The target was a DUF177 domain-containing protein.

Target sequence: MSDCVSLKFPVSQIQENQGLSVSLSVPASLLFAGMDNEVRHDGPVTTALDFTLGGSQILLQARLGGAWIVACCRCLKDHSAVYETDFEETYPLSSDHIDVTGVVRENSLLELPQRSLCSPDCKIPYGENGLEPGQPDPEPKSSPFDALKKLKEN

Starting binder sequence: SSSSSEEEELLKEYLKILIDFLEGKDVSIEEIFEALRMLQDSEIGHKLVKEAGFEDIEDLRKLVKRKYRERRANQ

In silico complex, binder last:
Amino acid sequence: MSDCVSLKFPVSQIQENQGLSVSLSVPASLLFAGMDNEVRHDGPVTTALDFTLGGSQILLQARLGGAWIVACCRCLKDHSAVYETDFEETYPLSSDHIDVTGVVRENSLLELPQRSLCSPDCKIPYGENGLEPGQPDPEPKSSPFDALKKLKEN
Amino acid sequence: SSSSSEEEELLKEYLKILIDFLEGKDVSIEEIFEALRMLQDSEIGHKLVKEAGFEDIEDLRKLVKRKYRERRANQ
């Protein structure tokens, strides 16, 4: 069981410290537990949060890193598709706490799984599925599973 | 062939969801995620995106991301 990771930050702490910078490793279960089972995240979301004070607001500048689990478009082996993103939010000083759980989740979801190979050396039936648009003419359905799933084009 | 035509119709529906979102319709993050994934994973999807006037899928993804963040800022 992992240590309790908090994505809630007291506004008073940010004010007293004249800002706040933290780095967290957020468990995927904290962010994506209610998601459709076909959406799978590989490991935690690395999160760098930088809170600064500006006038009557708090500015958050955040960077996320993570990976989505996807199947190789050739051999169907699961692998990790890495992403990085950043975002900014503003919060009023009148709040008791700033909870960033939602924005972290949403910004991770905006980083779609990319179509990818499990390795540069994976050559077996690359041109099989419709996910590979650069295939030679004749291989729209080369993967055994993709071919069965798509009901052969005829 | 009918199979290719059925895929095209499905992908047009996904593209319409994203265009509606860009025009202000309330679309969930899960619907956005699924629509972009389906279009990205299909040669027909890439073609439809270009025919709709976007430079490519990445261009569409960037516009959707910007619109989503804009919507959050105004909530």
């Amino acid at each position: 069981m992992s240590d309790c990771v908090s994505l809630k930050f007291p506004v008073s702490q940010i004010q007293e410290n004249q800002g706040l910078s933290v780095s967290l490793s957020v468990p995927a279960s904290l962010l994506f537990a209610g998601m459709d089972n076909e959406v799978r995240h590989d490991g935690p979301v690395t999160t760098a949060l930088d809170f600064t004070l500006g006038g009557s607001q708090i500015l958050l500048q955040a960077r996320l890193g993570g990976a989505w689990i996807v199947a190789c478009c050739r051999c169907l082996k699961d692998h990790s598709a890495v992403y990085e993103t950043d975002f900014e939010e503003t919060y009023p000083l009148s709040s008791d706490h700033i909870d960033v759980t939602g924005v972290v989740r949403e910004n991770s979801l905006l980083e779609l799984p990319q179509r990818s190979l499990c390795s540069p050396d994976c050559k077996i039936p690359y041109g099989e599925n419709g996910l590979e648009p650069g295939q030679p003419d004749p291989e729209p359905k080369s993967s055994p599973f993709d071919a069965l799933k798509k009901l052969k084009e005829n | 062939s009918s199979s290719s035509s059925e895929e095209e119709e499905l992908l047009k529906e996904y593209l319409k969801i994203l265009i509606d979102f860009l025009e202000g319709k309330d679309v969930s993050i899960e619907e956005i995620f699924e629509a972009l994934r389906m279009l990205q994973d299909s040669e027909i999807g890439h073609k439809l995106v270009k025919e709709a006037g976007f430079e490519d899928i990445e261009d569409l993804r960037k516009l959707v991301k910007r619109k989503y963040r804009e919507r959050r800022a105004n909530q």

Nothing was measured in the lab: every structure and outcome here was a computational prediction.

## Variant 1: Q40E

Gln40, in binder helix 2, hydrogen-bonded to the backbone of target Pro113. Changing it to glutamate reduced predicted binding, and the variant could not be reliably placed on the target. Glutamate cannot donate a hydrogen bond to a backbone carbonyl, which may have mattered in this parent sequence.

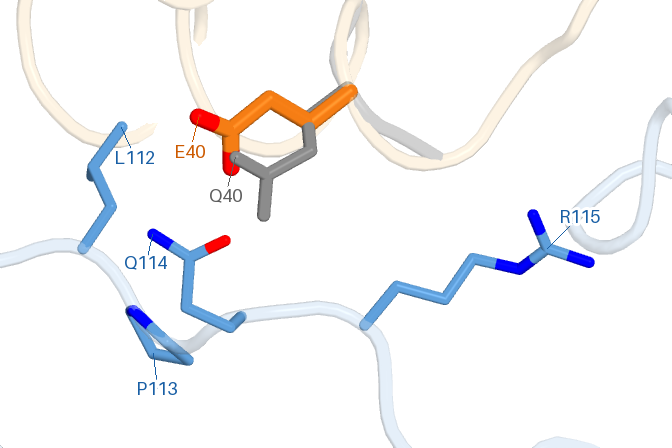
Q40E overlaid on the parent pose near target Leu112, Pro113, Gln114 and Arg115, with the old side chain gray, the new one orange and target residues blue. The close-ups each come from a single predicted structure, whose polar contacts are dashed; only those that persist from model to model count as bonds in the text.

## Variant 2: E34M

Methionine replaced Glu34, a binder helix 2 residue with no consistent target contact. Predicted binding was reduced. No dependable pose emerged, and the contacts offered no explanation.

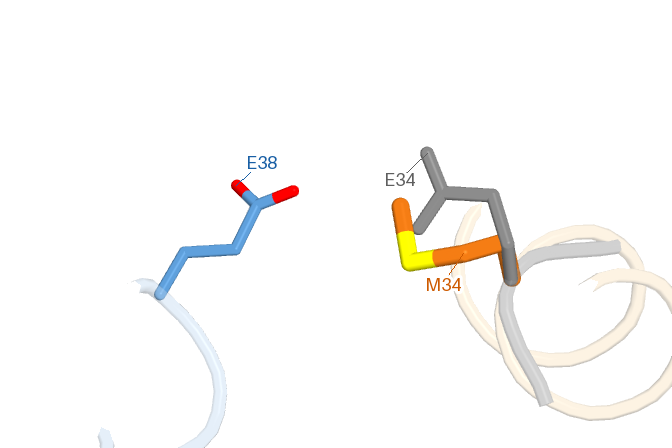
E34M overlaid on the parent pose beside target Glu38.

## Variant 3: F33V/L36A/K65H/R69M

In binder helix 2, Phe33 packed against target Val39, Leu109 and Leu112, and binder Leu36 grazed that same Leu112. In helix 4, Lys65 hydrogen-bonded to target Thr85 and paired with target Glu111. Binder Arg69 lay against target Phe87 and hydrogen-bonded to the target's Asn107 and Asp86 backbone.

Together the mutations reduced predicted binding and left the pose uncertain. Shrinking hydrophobic side chains while removing polar contacts may have cost too much at once, but no single mutation could be blamed.

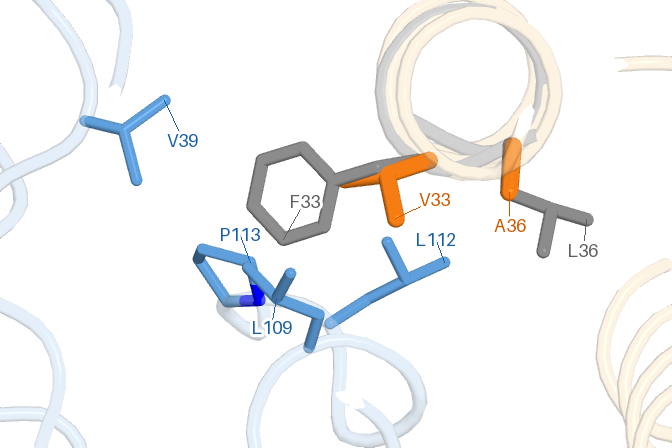
F33V and L36A overlaid on the parent pose with target Val39, Leu109, Leu112 and Pro113.

## Variant 4: R72L

Binder Arg72, in helix 4, formed salt bridges with Glu89 on a target strand and Glu106 on a target helix. With leucine there, predicted binding was reduced. The complex had no trustworthy arrangement, probably because a short, uncharged side chain could not engage this acidic patch.

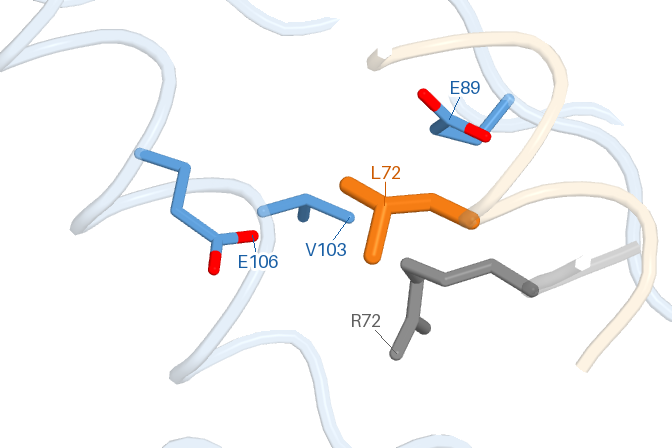
R72L with target Glu89, Val103 and Glu106.

## Variant 5: S1Y/F33D/D41Y/R69F

The binder's terminal Ser1 had no regular partner, and its Asp41, in helix 2, only brushed target Arg115. Binder Phe33 rested on target Val39, Leu109 and Leu112, while binder Arg69 engaged target Asp86, Phe87 and Asn107. This combination reduced predicted binding and gave no reliable pose. Placing a charged aspartate against a hydrophobic patch was a plausible cause, though it was not tested alone.

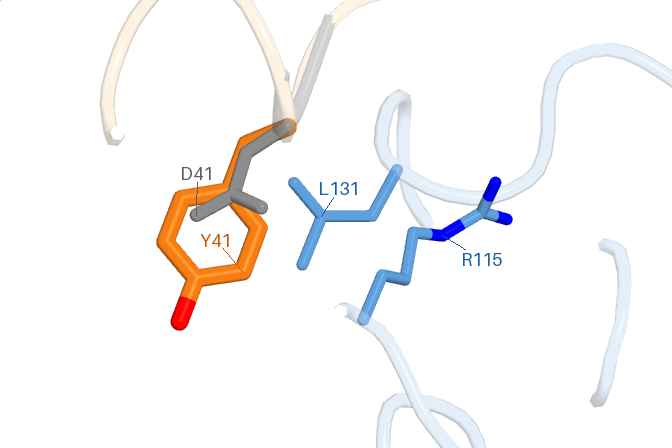
D41Y overlaid on the parent pose near target Arg115 and Leu131.

## Variant 6: S1H

Histidine replaced Ser1, which made no lasting target contact from the binder's N-terminus. Predicted binding was essentially unchanged, and the mutation was not kept. The pose shifted and binder Glu30 met target Met35, but the histidine found no partner, which probably explained its lack of effect.

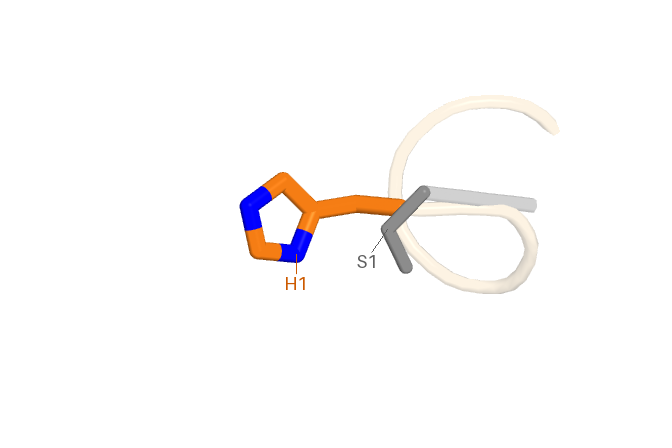
S1H with the parent overlaid on the new pose and no target residue near enough to draw.

## Variant 7: E30L

Glu30, in binder helix 2, formed a salt bridge with target Arg105. Substituting leucine reduced predicted binding. No convincing pose remained, suggesting that the charge pair helped position the binder on the target helix.

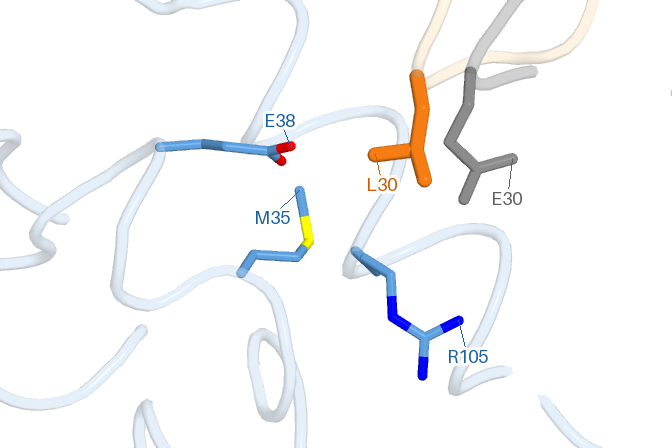
E30L with target Met35, Glu38 and Arg105.

## Variant 8: R37L/H46R/A52E/R61H

Binder Arg37, in helix 2, lightly touched target Glu38 and Leu112, while His46 and Ala52 in binder helix 3 had no persistent target contacts. Arg61, in binder helix 4, formed a salt bridge with target Glu111 and leaned on target Leu112. Predicted binding improved, and this variant became the parent sequence.

In a shifted pose, binder Leu37 packed against target Val39 and Leu112. Binder His61 hydrogen-bonded to the target's Leu110 backbone and Gln114, and nestled against its Leu112 and Gln114. Binder Glu52 stayed out of contact, Arg46 approached the like-charged target Arg115, and binder Arg69 lost its bond to the target Asp86 backbone. A closer fit at positions 37 and 61 plausibly outweighed these costs, although neither mutation was isolated.

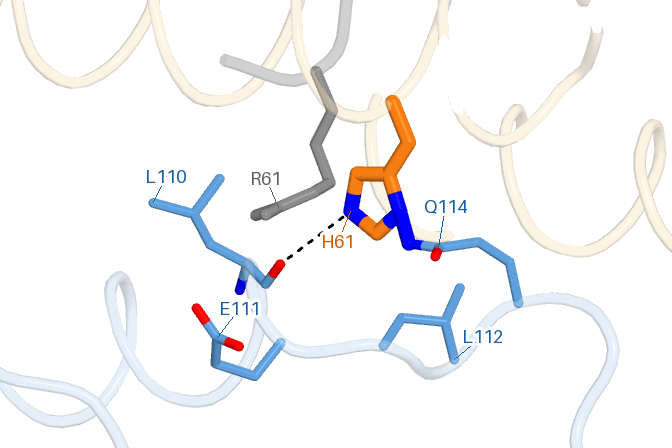
R61H with target Leu110, Glu111, Leu112 and Gln114.

## Variant 9: Y68H

Tyr68, in binder helix 4, lay across target Glu106 and Leu110 and hydrogen-bonded to that glutamate. Histidine here sharply reduced predicted binding, leaving no credible pose. The smaller, more polar ring probably could not cover the leucine and still reach the carboxylate.

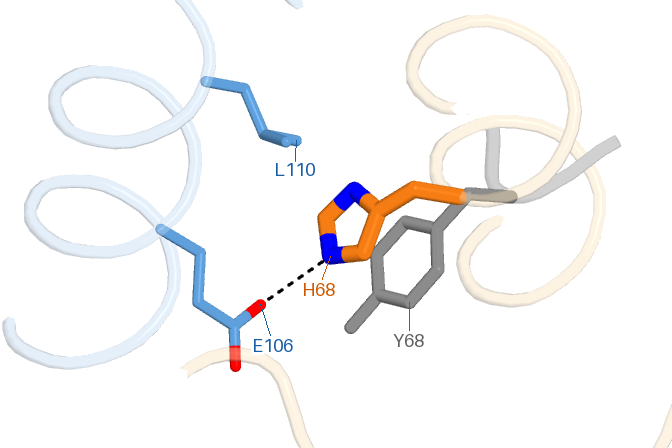
Y68H with target Glu106 and Leu110.

## Variant 10: M38A/D41R/D56S/I57V

These mutations altered binder Met38 and Asp41 in helix 2, Asp56 in a loop and Ile57 in helix 4, none of which consistently touched the target. The result was reduced predicted binding. Binder Arg41 merely grazed target Ala71, and as the pose moved, binder Phe33 left target Met35 and binder Leu37 left target Val39. That lost hydrophobic packing may have been responsible, but it could not be traced to one mutation.

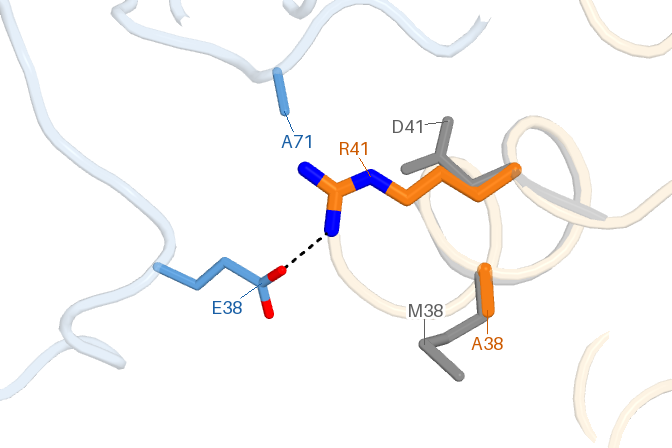
D41R and M38A near target Glu38 and Ala71, with the parent overlaid on the new pose.

## Variant 11: E34M

E34M was tried again, now in the parent sequence from variant 8, where binder Glu34 still lacked a stable partner. This time predicted binding improved, and the mutation was carried forward.

Binder Met34 packed against Asp36 in a target loop and Leu151 in a target helix. With the shift in pose, target Met35 traded binder Phe33 for binder Glu30, and binder Leu37 lost target Val39. A flexible, neutral side chain likely suited a site flanked by an acid and a leucine. Given variant 2, the benefit apparently depended on the mutations inherited from variant 8.

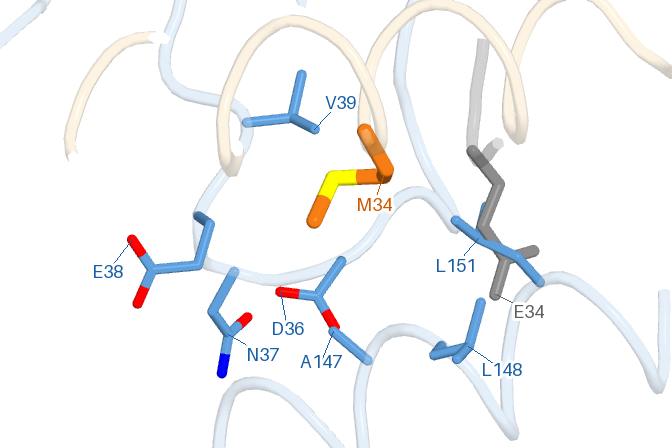
E34M among target residues including Asp36, Glu38, Leu148 and Leu151.

## Variant 12: E58K

Glu58, in binder helix 4, made only glancing contact with target Gln114 and Arg115. Reversing its charge reduced predicted binding. The lysine skimmed target Gln114 alone, perhaps because attraction to the neighboring arginine had turned into repulsion.

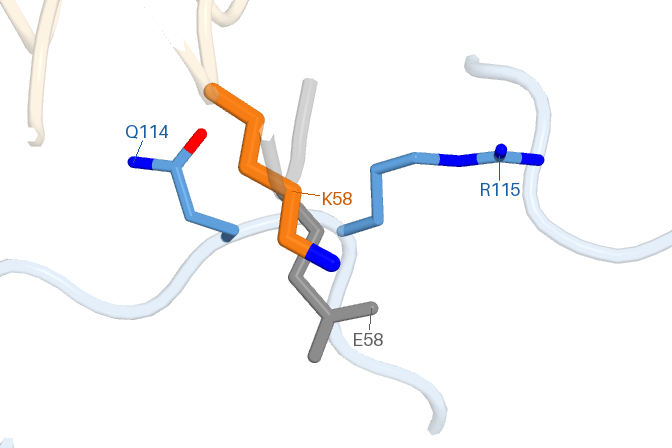
E58K with target Gln114 and Arg115.

## Variant 13: F33V

Valine replaced binder Phe33, whose ring reached from helix 2 to target Val39, Trp68, Leu109 and Leu112. Predicted binding improved greatly, making this the new parent sequence.

Binder Val33 sat against target Met35 and Leu109 in an altered pose, and binder Arg69 regained its bond to the target Asp86 backbone. Binder Glu30 and Met34 stopped packing against target Arg105 and Asp36, respectively, and binder Gln40 lost its bond to the target Pro113 backbone. These contacts did not readily explain so large a gain, though a smaller hydrophobic residue may have let the helix settle better. In variant 3, the accompanying mutations or the different parent sequence had presumably masked any benefit.

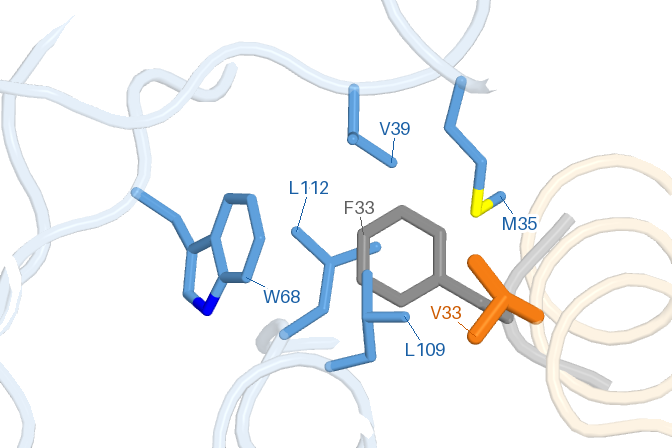
F33V with target Met35, Val39, Trp68, Leu109 and Leu112.

## Variant 14: Q75H

Gln75, at the binder's C-terminus, had no sustained contact with the target. Predicted binding was reduced when it became histidine. The pose moved, but the new residue was equally unengaged, so the cause remained unclear.

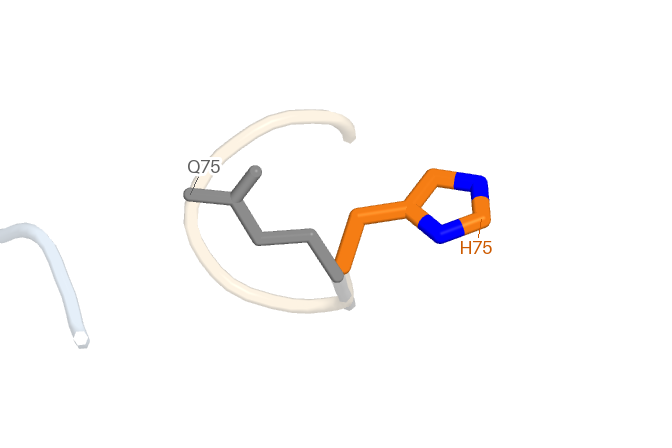
Q75H with the parent overlaid on the new pose and no target residue within drawing range.

## Variant 15: R69A

Arg69, in binder helix 4, hydrogen-bonded to the target's Thr85, Asn107 and Asp86 backbone. Trimming it to alanine improved predicted binding, and the mutation was kept. Ala69 had no regular target contact, but the binder repositioned and its Arg46 packed against target Arg115. The old hydrogen bonds may have been worth less than the freedom to adopt this pose. The earlier methionine and phenylalanine substitutions came with other mutations, so they had not shown that arginine was needed.

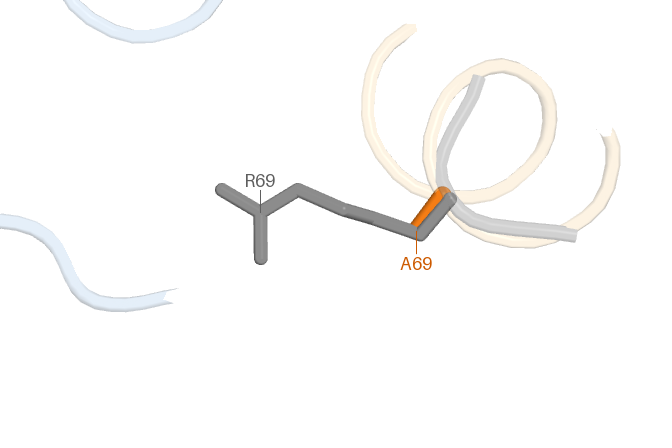
R69A with the parent overlaid on the new pose and no target residue close enough to show.

## Variant 16: S3Y

Tyrosine replaced Ser3, which had no stable target partner in binder helix 1. Predicted binding stayed about the same, and the parent sequence was retained. Binder Ile29 and Arg46 lost packing with target Leu109 and Arg115, respectively. The tyrosine formed no lasting contact, probably lying too far from the target to contribute.

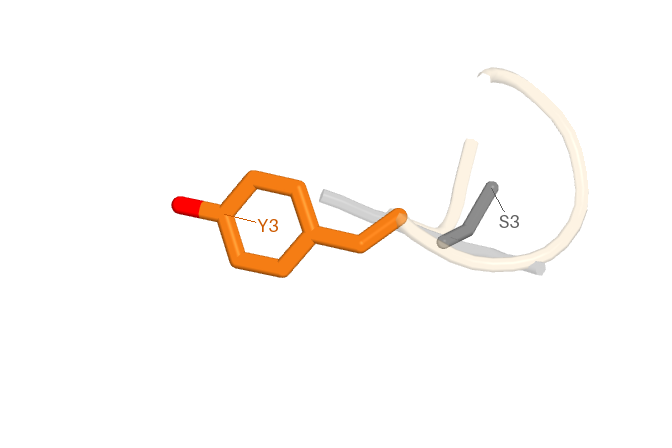
S3Y with the parent overlaid on the new pose and no target residue near enough to appear.

## Variant 17: I17L/Q40E/D41R

Binder Ile17 in helix 1 and Asp41 in helix 2 had no consistent target contacts. Binder Gln40 lay along target Pro113, Gln114 and Arg115, hydrogen-bonding to the Gln114 backbone. Predicted binding improved, and all three mutations were kept.

Binder Glu40 packed against target Gln114 and Arg115 and formed a salt bridge with the latter, while binder Arg41 paired with target Glu38. Binder Leu17 only brushed target Leu148, but the shifted pose engaged more of helix 1: Leu10 met target Pro144, binder Tyr14 hydrogen-bonded to that proline's backbone, and binder Glu13 met target Leu148. Binder Val33, Leu36 and Leu37 all left target Pro113.

Complementary charges and the broader interface probably helped, though no mutation could be credited alone. Q40E and D41R had each appeared in a variant with reduced predicted binding, so any benefit from them seemed to depend on context.

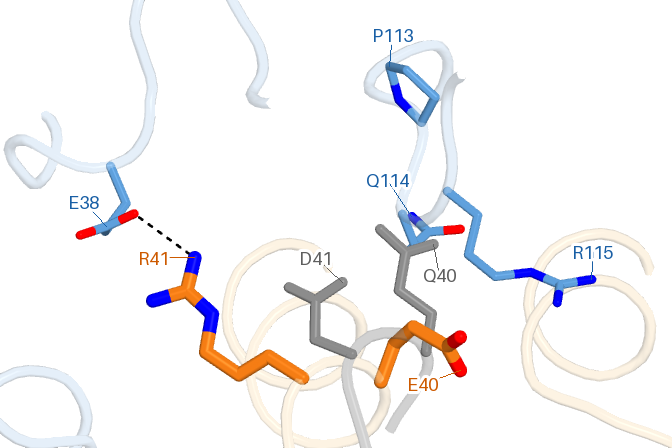
Q40E and D41R with target Glu38, Pro113, Gln114 and Arg115.

## Final design

Variant 17 was the best overall, with predicted binding greatly improved over the start. It carried I17L/F33V/E34M/R37L/Q40E/D41R/H46R/A52E/R61H/R69A.

Final binder sequence: SSSSSEEEELLKEYLKLLIDFLEGKDVSIEEIVMALLMLERSEIGRKLVKEEGFEDIEDLHKLVKRKYAERRANQ

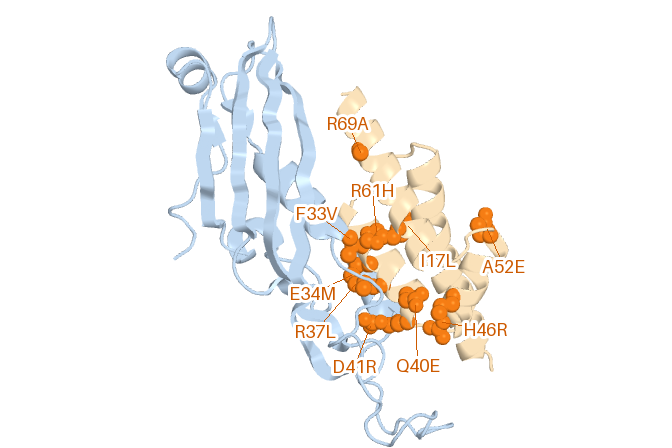
The final complex, with the target pale blue, the binder pale orange and side chains that differ from the start as orange spheres.

## What the predictions favored

The predictions favored hydrophobic coverage of target Leu109, Leu110 and Leu112, supplied by binder Ile29, Val33, Leu37 and Tyr68. Size mattered in both directions: valine far outperformed phenylalanine at position 33, while tyrosine far outperformed histidine at 68. In the later designs, binder Met34 reached target Leu151, and finally binder Leu10, Glu13 and Tyr14 engaged the target's Pro144 to Lys152 stretch.

Around this core, the favored design matched charges. Binder Glu30 paired with target Arg105, and binder Glu40 and Glu58 with target Arg115. Binder Arg41, Lys65 and Arg72 paired with target Glu38, Glu111 and Glu89, respectively, while binder His61 hydrogen-bonded to target Gln114 and the Leu110 backbone. Of these positions, single mutations supported 30, 58 and 72.

The predictions argued against leucine at binder position 30 or 72, a positive charge at 58, histidine at 68 and, less certainly, an acid at 33. They preferred alanine to a well-connected arginine at 69, and favored Met34 and designs carrying Glu40 or Arg41 only alongside other changes at the interface.